# Reading the interface between a minibinder and a DUF2750 domain-containing protein

Target, a DUF2750 domain-containing protein (possibly one domain of it): MSQESESYYEGCEERYGAFIDAVAESREVWILVNEGGAFLKIYAEEEDFEYLPVWPDSDSAAQYAQGESGLVPHSVALPEFMKRWVEGLTQDKLEVGVWPGEDGSVWVLSPEELKAELTEVLSGF

Starting minibinder, 88 residues: SPFANLKPGGKLLVFLNPERQTEEQREGMAAYLRSRFAGWEVIVYISEEEFERAAREAGEDADAVKINSFLSLPRDEESRPRRIRLQQ

A model of the two together, with the target as the first chain:
């Protein structure tokens, strides 16, 4: 494992953990939408699937949107995310990608797996 | 952290999903985990059924973590618009 590769994985893991902690506290999940209310999704071409990128707060989402015309942060209340978005994303065969990094790394999991993780963390509050 | 609450004992069961990542990506993640948890017994599964069975059989003797995918996205601005999509 090269030193560069280790930093790459470590940074991605840290963003995932920070996301979970932030959402458990704020009870909000942030995404990007355009003026028409369409949300941003990303196609992982080589792996052939799509995912909804999510962020722990407005600033992180806005930073990702820099240079992308017409995309603005939008919060989804955690109860709505757990009840409606998880089901809709699953039906649409979309994964969830947590806080994509500037180095191109992103931690990806199914909507149901994210729901289970957040449910577990919330039960510890 | 996906590794919060790891138990003493040093056994970590990990599922690396072949439907969401390439073999090279899985090998990179496995190498990272073995380095990060040096001194732990890290056991990697690419079958979700085998992982779930092993996790159930180990119970409290091991920690079990699913890592669905770890992606490396192109940073090339020409390819970025092609990957970005919008959904109502």
């Amino acid at each position: 494992m090269s030193q560069e590769s280790e930093s790459y994985y470590e940074g991605c893991e840290e963003r995932y953990g920070a996301f979970i902690d932030a959402v458990a506290e704020s009870r909000e999940v942030w995404i990007l939408v355009n003026e028409g209310g369409a949300f941003l999704k990303i196609y992982a071409e080589e792996e052939d699937f799509e995912y909804l990128p999510v962020w722990p707060d407005s600033d992180s989402a806005a930073q990702y949107a820099q240079g992308e015309s017409g995309l603005v942060p939008h919060s989804v209340a955690l109860p709505e995310f757990m009840k409606r978005w998880v089901e809709g994303l699953t039906q649409d065969k979309l994964e969830v990608g947590v806080w994509p990094g500037e180095d191109g790394s992103v931690w990806v999991l199914s909507p149901e797996e994210l729901k289970a993780e957040l449910t577990e963390v919330l039960s510890g509050f | 952290s996906p590794f919060a609450n790891l138990k003493p004992g040093g056994k970590l069961l990990v599922f690396l999903n072949p439907e969401r990542q390439t073999e090279e990506q899985r090998e990179g993640m496995a190498a990272y985990l073995r380095s990060r948890f040096a001194g732990w017994e890290v056991i990697v599964y690419i079958s979700e059924e085998e992982f779930e069975r092993a996790a159930r059989e180990a119970g409290e003797d091991a920690d079990a973590v699913k890592i669905n995918s770890f992606l490396s996205l192109p940073r090339d601005e020409e390819s970025r618009p092609r990957r970005i999509r919008l959904q109502q």

The target site combined a helix carrying Tyr8, Tyr9 and Glu13 with strands that included Phe39 to Tyr43, Phe49, and Val106 to Leu109. Nearby loops held acidic residues such as Glu46, Glu47 and Glu68. Every structure and effect on binding described here was predicted by computation, not measured.

## The binder's first helix, loops and strands

The first variant changed the binder's methionine 29 to leucine, tyrosine 32 to asparagine and leucine 73 to methionine, and predicted affinity was lower than at the start. Neither design could be placed reliably on the target, so contacts could not explain the difference.

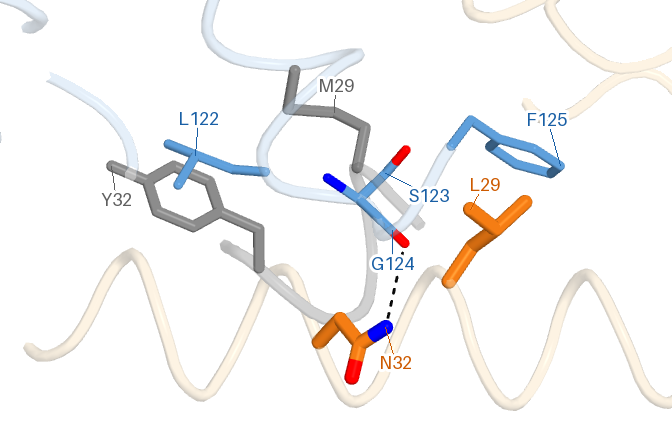
Tyrosine 32 to asparagine and methionine 29 to leucine near target Leu122 to Phe125, with the old binder overlaid on the new pose, old side chains gray, new ones orange and target residues blue. Only one of the repeated predictions is pictured each time, with dashes for its possible hydrogen bonds; the description keeps to bonds found in a majority of the models.

Changing arginine 85 to phenylalanine left predicted affinity about the same. An aromatic ring replaced a positive charge in the binder's fifth strand, the placement stayed uncertain, and the starting sequence remained the best design so far.

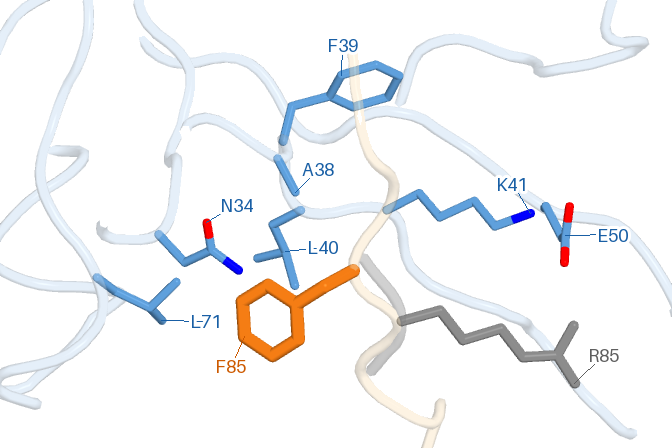
Arginine 85 to phenylalanine, with target Phe39, Lys41 and Glu50.

With glutamine 21 to arginine, tyrosine 32 to leucine and arginine 75 to lysine, the modelled interaction got weaker. The helix lost an aromatic ring while two loop positions changed, and there was no dependable geometry for apportioning the loss.

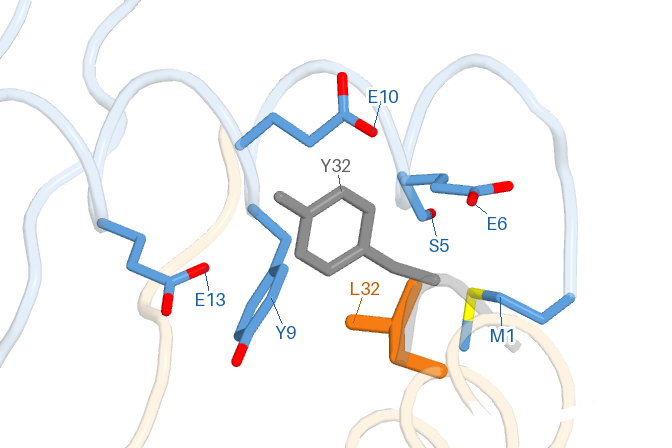
Tyrosine 32 to leucine, with target Tyr9, Glu10 and Glu13.

Leucine 71 to tyrosine, arginine 75 to tyrosine and leucine 86 to lysine together lowered predicted affinity. Both leucines sat in binder strands, where extra bulk or charge may have been awkward, but the docking was too uncertain to tell.

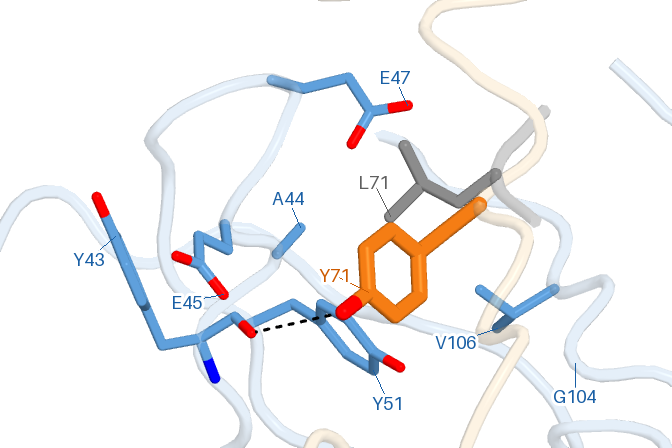
Leucine 71 to tyrosine, with target Tyr43, Tyr51 and Val106.

On its own, tyrosine 32 to alanine weakened the modelled interaction. Every variant lacking this helix tyrosine had fared worse, suggesting that its ring or hydroxyl was useful, although no trustworthy contacts showed how.

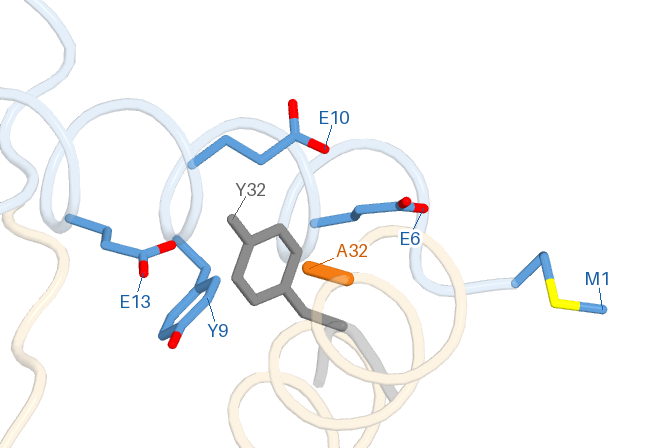
Tyrosine 32 to alanine, with target Glu6, Tyr9 and Glu13.

## In and around the binder's fourth strand

Changing phenylalanine 70 to leucine gave lower predicted affinity than the starting design. This strand position stayed hydrophobic, so the ring's size or flat shape may have mattered. The binding arrangement remained unresolved.

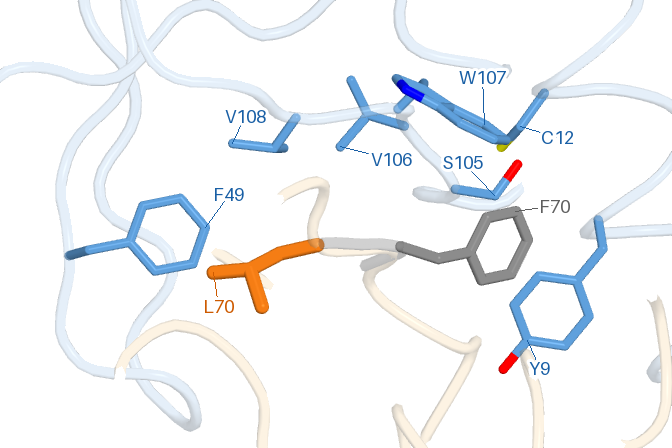
Phenylalanine 70 to leucine, with target Phe49, Trp107 and Val108.

Leucine 73 to proline made no appreciable difference to predicted affinity and was not kept. Proline restricts the backbone, but putting it in this loop did not settle the binder onto the target.

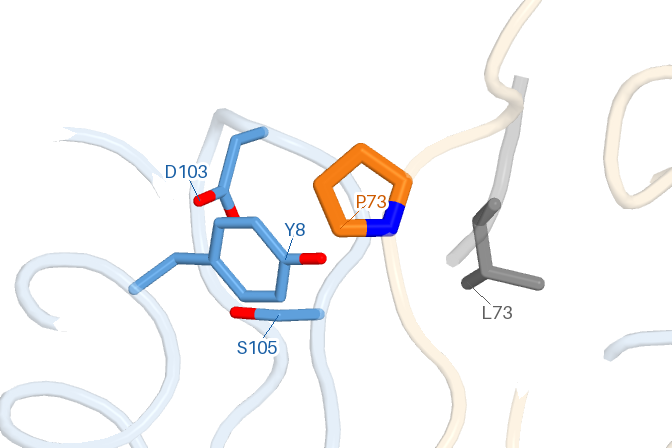
Leucine 73 to proline in overlay, near target Tyr8, Asp103 and Ser105.

A variant combining serine 1 to tyrosine, phenylalanine 3 to histidine and serine 72 to glutamine left the modelled interaction about as strong as before. With an altered N-terminus and a longer polar side chain in the fourth strand, it still lacked a clear placement and was set aside.

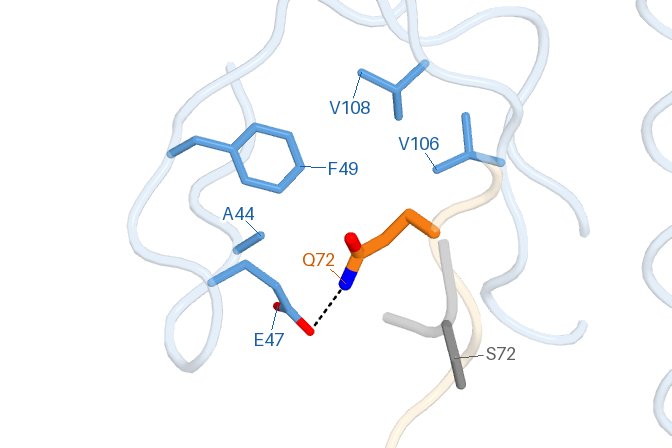
Serine 72 to glutamine in overlay, near target Glu47, Phe49 and Val106.

After phenylalanine 70 to aspartate, leucine 86 to isoleucine and glutamine 87 to lysine, predicted affinity fell. This fitted a preference for the ring at position 70, although three simultaneous strand changes and an uncertain complex left the cause open.

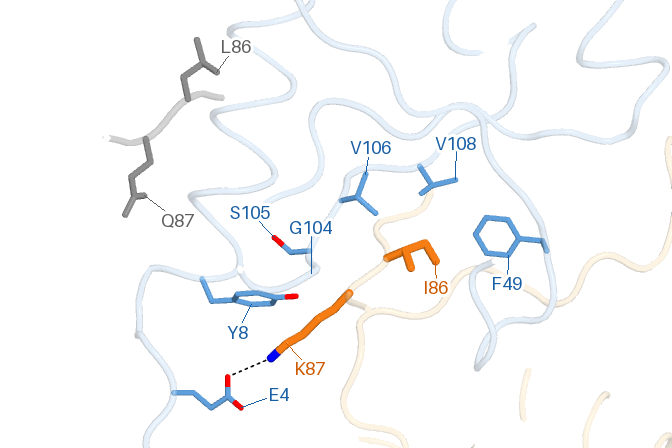
Glutamine 87 to lysine and leucine 86 to isoleucine in overlay, near target Tyr8, Phe49 and Val106.

## The binder's N-terminal loops and C-terminal strands

Arginine 20 to glutamine made the modelled interaction weaker. Removing a positive loop charge plausibly reduced attraction to this acidic target, though no partner could be identified with confidence.

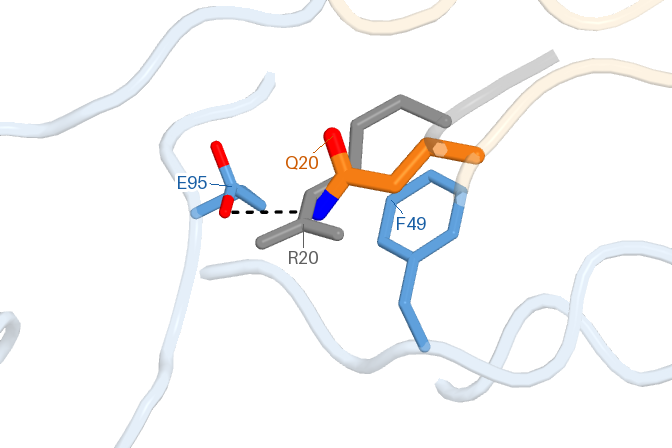
Arginine 20 to glutamine, with target Phe49 and Glu95.

Isoleucine 67 to aspartate, arginine 85 to phenylalanine and glutamine 88 to leucine gave lower predicted affinity. There were no reliable contacts to consult. Since the change at 85 had been neutral alone, the other changes, or the combination, probably carried the cost.

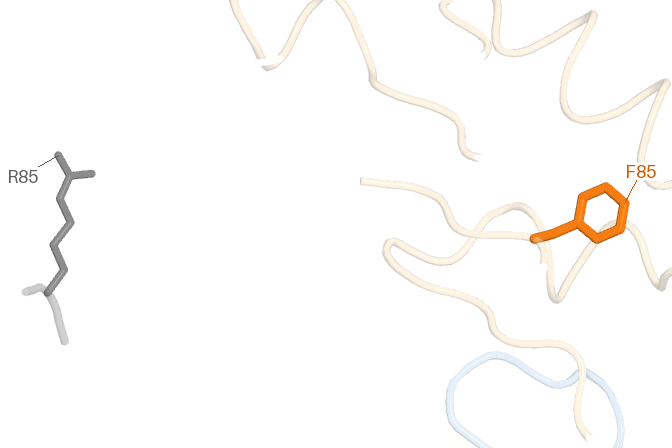
Arginine 85 to phenylalanine in overlay, with no target residue near enough to draw.

Serine 72 to valine made the modelled interaction far stronger, and this variant replaced the start as the best design so far. The binder now took a well-defined position. Its Val72 rested against target Phe49 and Val106 and formed a backbone hydrogen bond with Val106.

Serine has the same backbone groups, so the advantage presumably came from valine's branched, nonpolar side chain, which favors strand geometry and suits a hydrophobic surface. That could have helped the fourth strand pair with the target's strand. Glutamine, tried here alongside other changes, was neither beta-branched nor nonpolar and had brought no gain.

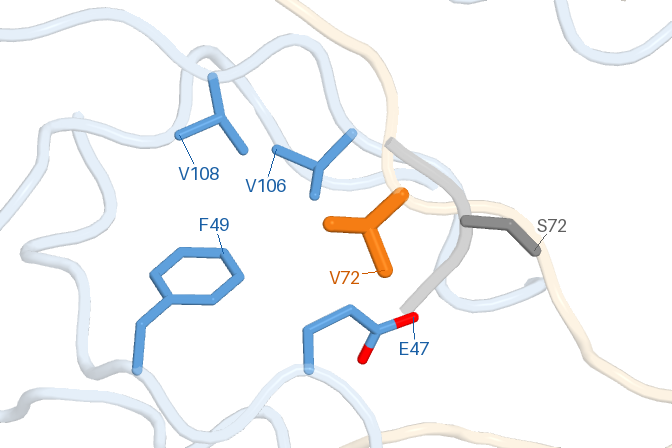
Serine 72 to valine in overlay, near target Phe49, Val106 and Val108.

On the Val72 design, proline 2 to phenylalanine, arginine 20 to lysine and arginine 36 to asparagine sharply lowered predicted affinity. Beforehand, binder Pro2 had touched target Tyr16, Arg20 had formed a salt bridge with target Glu95, and Arg36 in the first helix had lain against target Glu13 and paired with its charge. Afterward, the whole placement became uncertain again. Asparagine lacks arginine's charge and lysine has less reach, so disrupted salt bridges were a plausible cause, but the bulky replacement for proline could also have contributed.

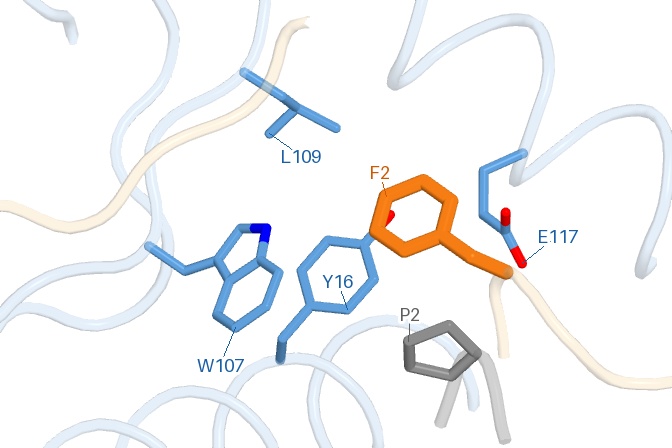
Proline 2 to phenylalanine, with target Tyr16, Trp107 and Leu109.

## The binder segment facing target Trp107

Serine 69 to arginine, arginine 75 to lysine and glutamine 87 to leucine left the modelled interaction much weaker than in the Val72 design. Binder Ser69 had hydrogen-bonded to target Trp107 and nestled against it and Leu109, while Arg75 had formed salt bridges with target Glu46 and Glu47. Neither replacement in these loops held a consistent contact, even though lysine kept the charge.

Binder Gln87 had lain against target Phe39 and Lys41, pairing its backbone with Phe39 and hydrogen-bonding to Lys41 and Asp92. The binder now shifted, and Leu87 sat among target Glu47, Phe49, Tyr51 and Val106, bonding to the Val106 backbone. Losing a polar anchor may have let the fifth strand move to this more hydrophobic patch, although no change was isolated.

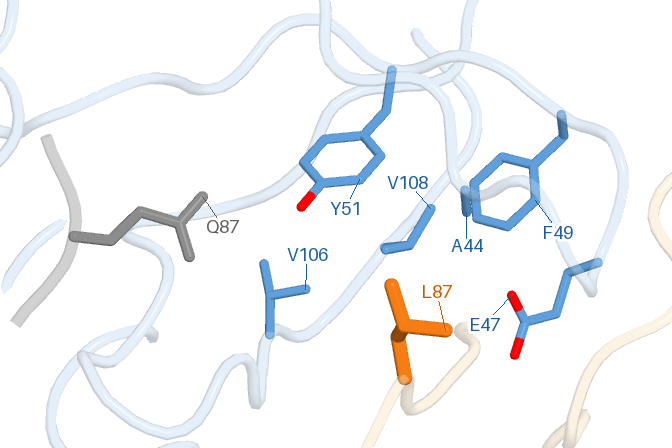
Glutamine 87 to leucine in overlay, near target Phe49, Tyr51 and Val106.

Glutamate 24 to lysine, leucine 71 to isoleucine and leucine 73 to lysine raised predicted affinity, and all three joined Val72 in the best design so far. In the binder's first helix, Glu24 had lacked a stable partner, whereas Lys24 formed a salt bridge with target Glu46. Ile71 kept leucine's contacts with target Tyr9, Cys12 and Trp107 and added Tyr8. Lys73 stayed against target Tyr8 but exchanged Tyr9 for Asp103 and Ser105.

Elsewhere, binder Pro74 reached target Gly104, while Tyr32 and Ser35 lost contact with target Glu6 and Val72 stopped packing against target Val106. Better charge matching and another strand-favoring side chain may have outweighed those losses, but the credit belonged to the set.

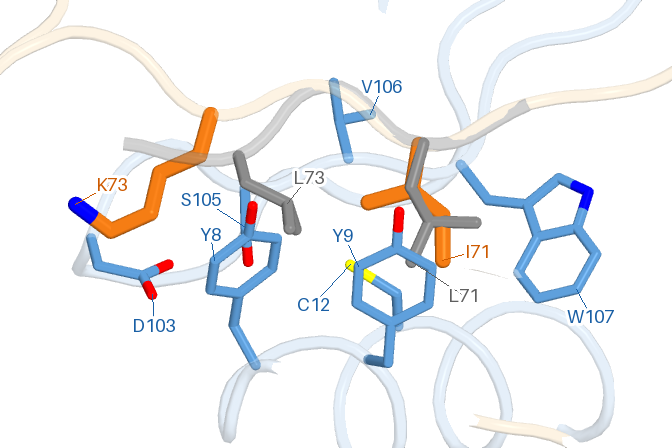
Leucine 71 to isoleucine and leucine 73 to lysine, with target Tyr8, Tyr9, Asp103 and Trp107.

Made on that design, phenylalanine 70 to valine, isoleucine 71 to valine and arginine 80 to threonine gave far lower predicted affinity. Binder Val70 kept the backbone hydrogen bond to target Val108 but lost the ring's packing against Phe49 and Val108. Val71 no longer reached target Cys12, and Thr80 gave up the salt bridge to target Glu68. Binder Lys73 also left target Asp103 and Ser105, though Val72 regained its packing with target Val106. The changes could not be separated, but strand-favoring residues apparently did not make up for lost bulk and charge.

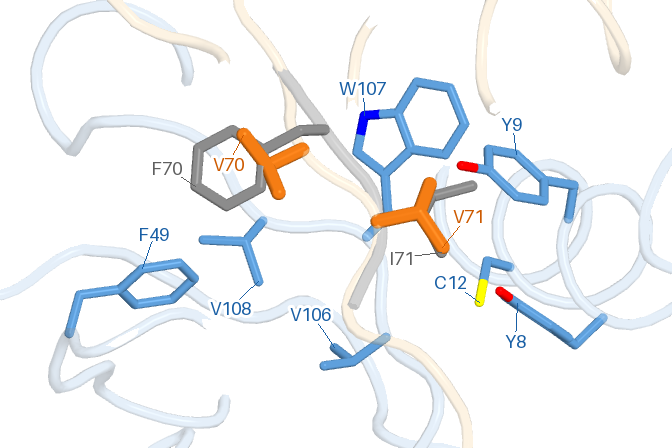
Phenylalanine 70 to valine and isoleucine 71 to valine, with target Cys12, Phe49, Trp107 and Val108.

## The interface as a whole

The best design overall carried glutamate 24 to lysine, leucine 71 to isoleucine, serine 72 to valine and leucine 73 to lysine. Its predicted affinity was far higher than at the start, and its interface was modelled with confidence.

Final sequence: SPFANLKPGGKLLVFLNPERQTEKQREGMAAYLRSRFAGWEVIVYISEEEFERAAREAGEDADAVKINSFIVKPRDEESRPRRIRLQQ

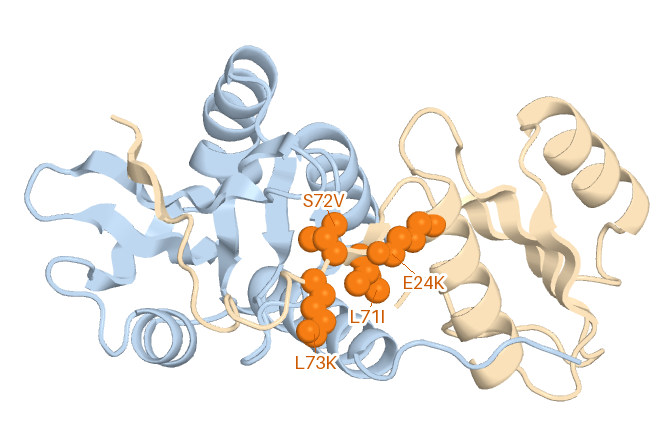
The final complex, with the target pale blue, the binder pale orange and side chains that differ from the start as orange spheres.

The predictions favored a binder that paired backbones with the target in two regions: binder Phe70 and Val72 along target Val108 and Val106, and binder Arg83, Arg85 and Gln87 along target Tyr43, Lys41 and Phe39. The clearest preference was for a compact, branched hydrophobic residue at 72. Single changes also supported an aromatic ring at 70, arginine at 20 and tyrosine at 32, which in the final model lay against target Tyr9, Glu10 and Glu13 and hydrogen-bonded to Glu13.

Combined changes gave more tentative support to isoleucine at 71, a small polar residue at 69, glutamine at 87 and lysine at 73. They also favored positive side chains around the edge, with binder Lys24 and Arg75 facing target Glu46, Arg36 facing Glu13 and Arg80 facing Glu68. The predictions argued against shrinking the side chains at 32, 70 and 71, replacing the polar anchors at 69 and 87, or assuming that lysine could stand in for a salt-bridging arginine.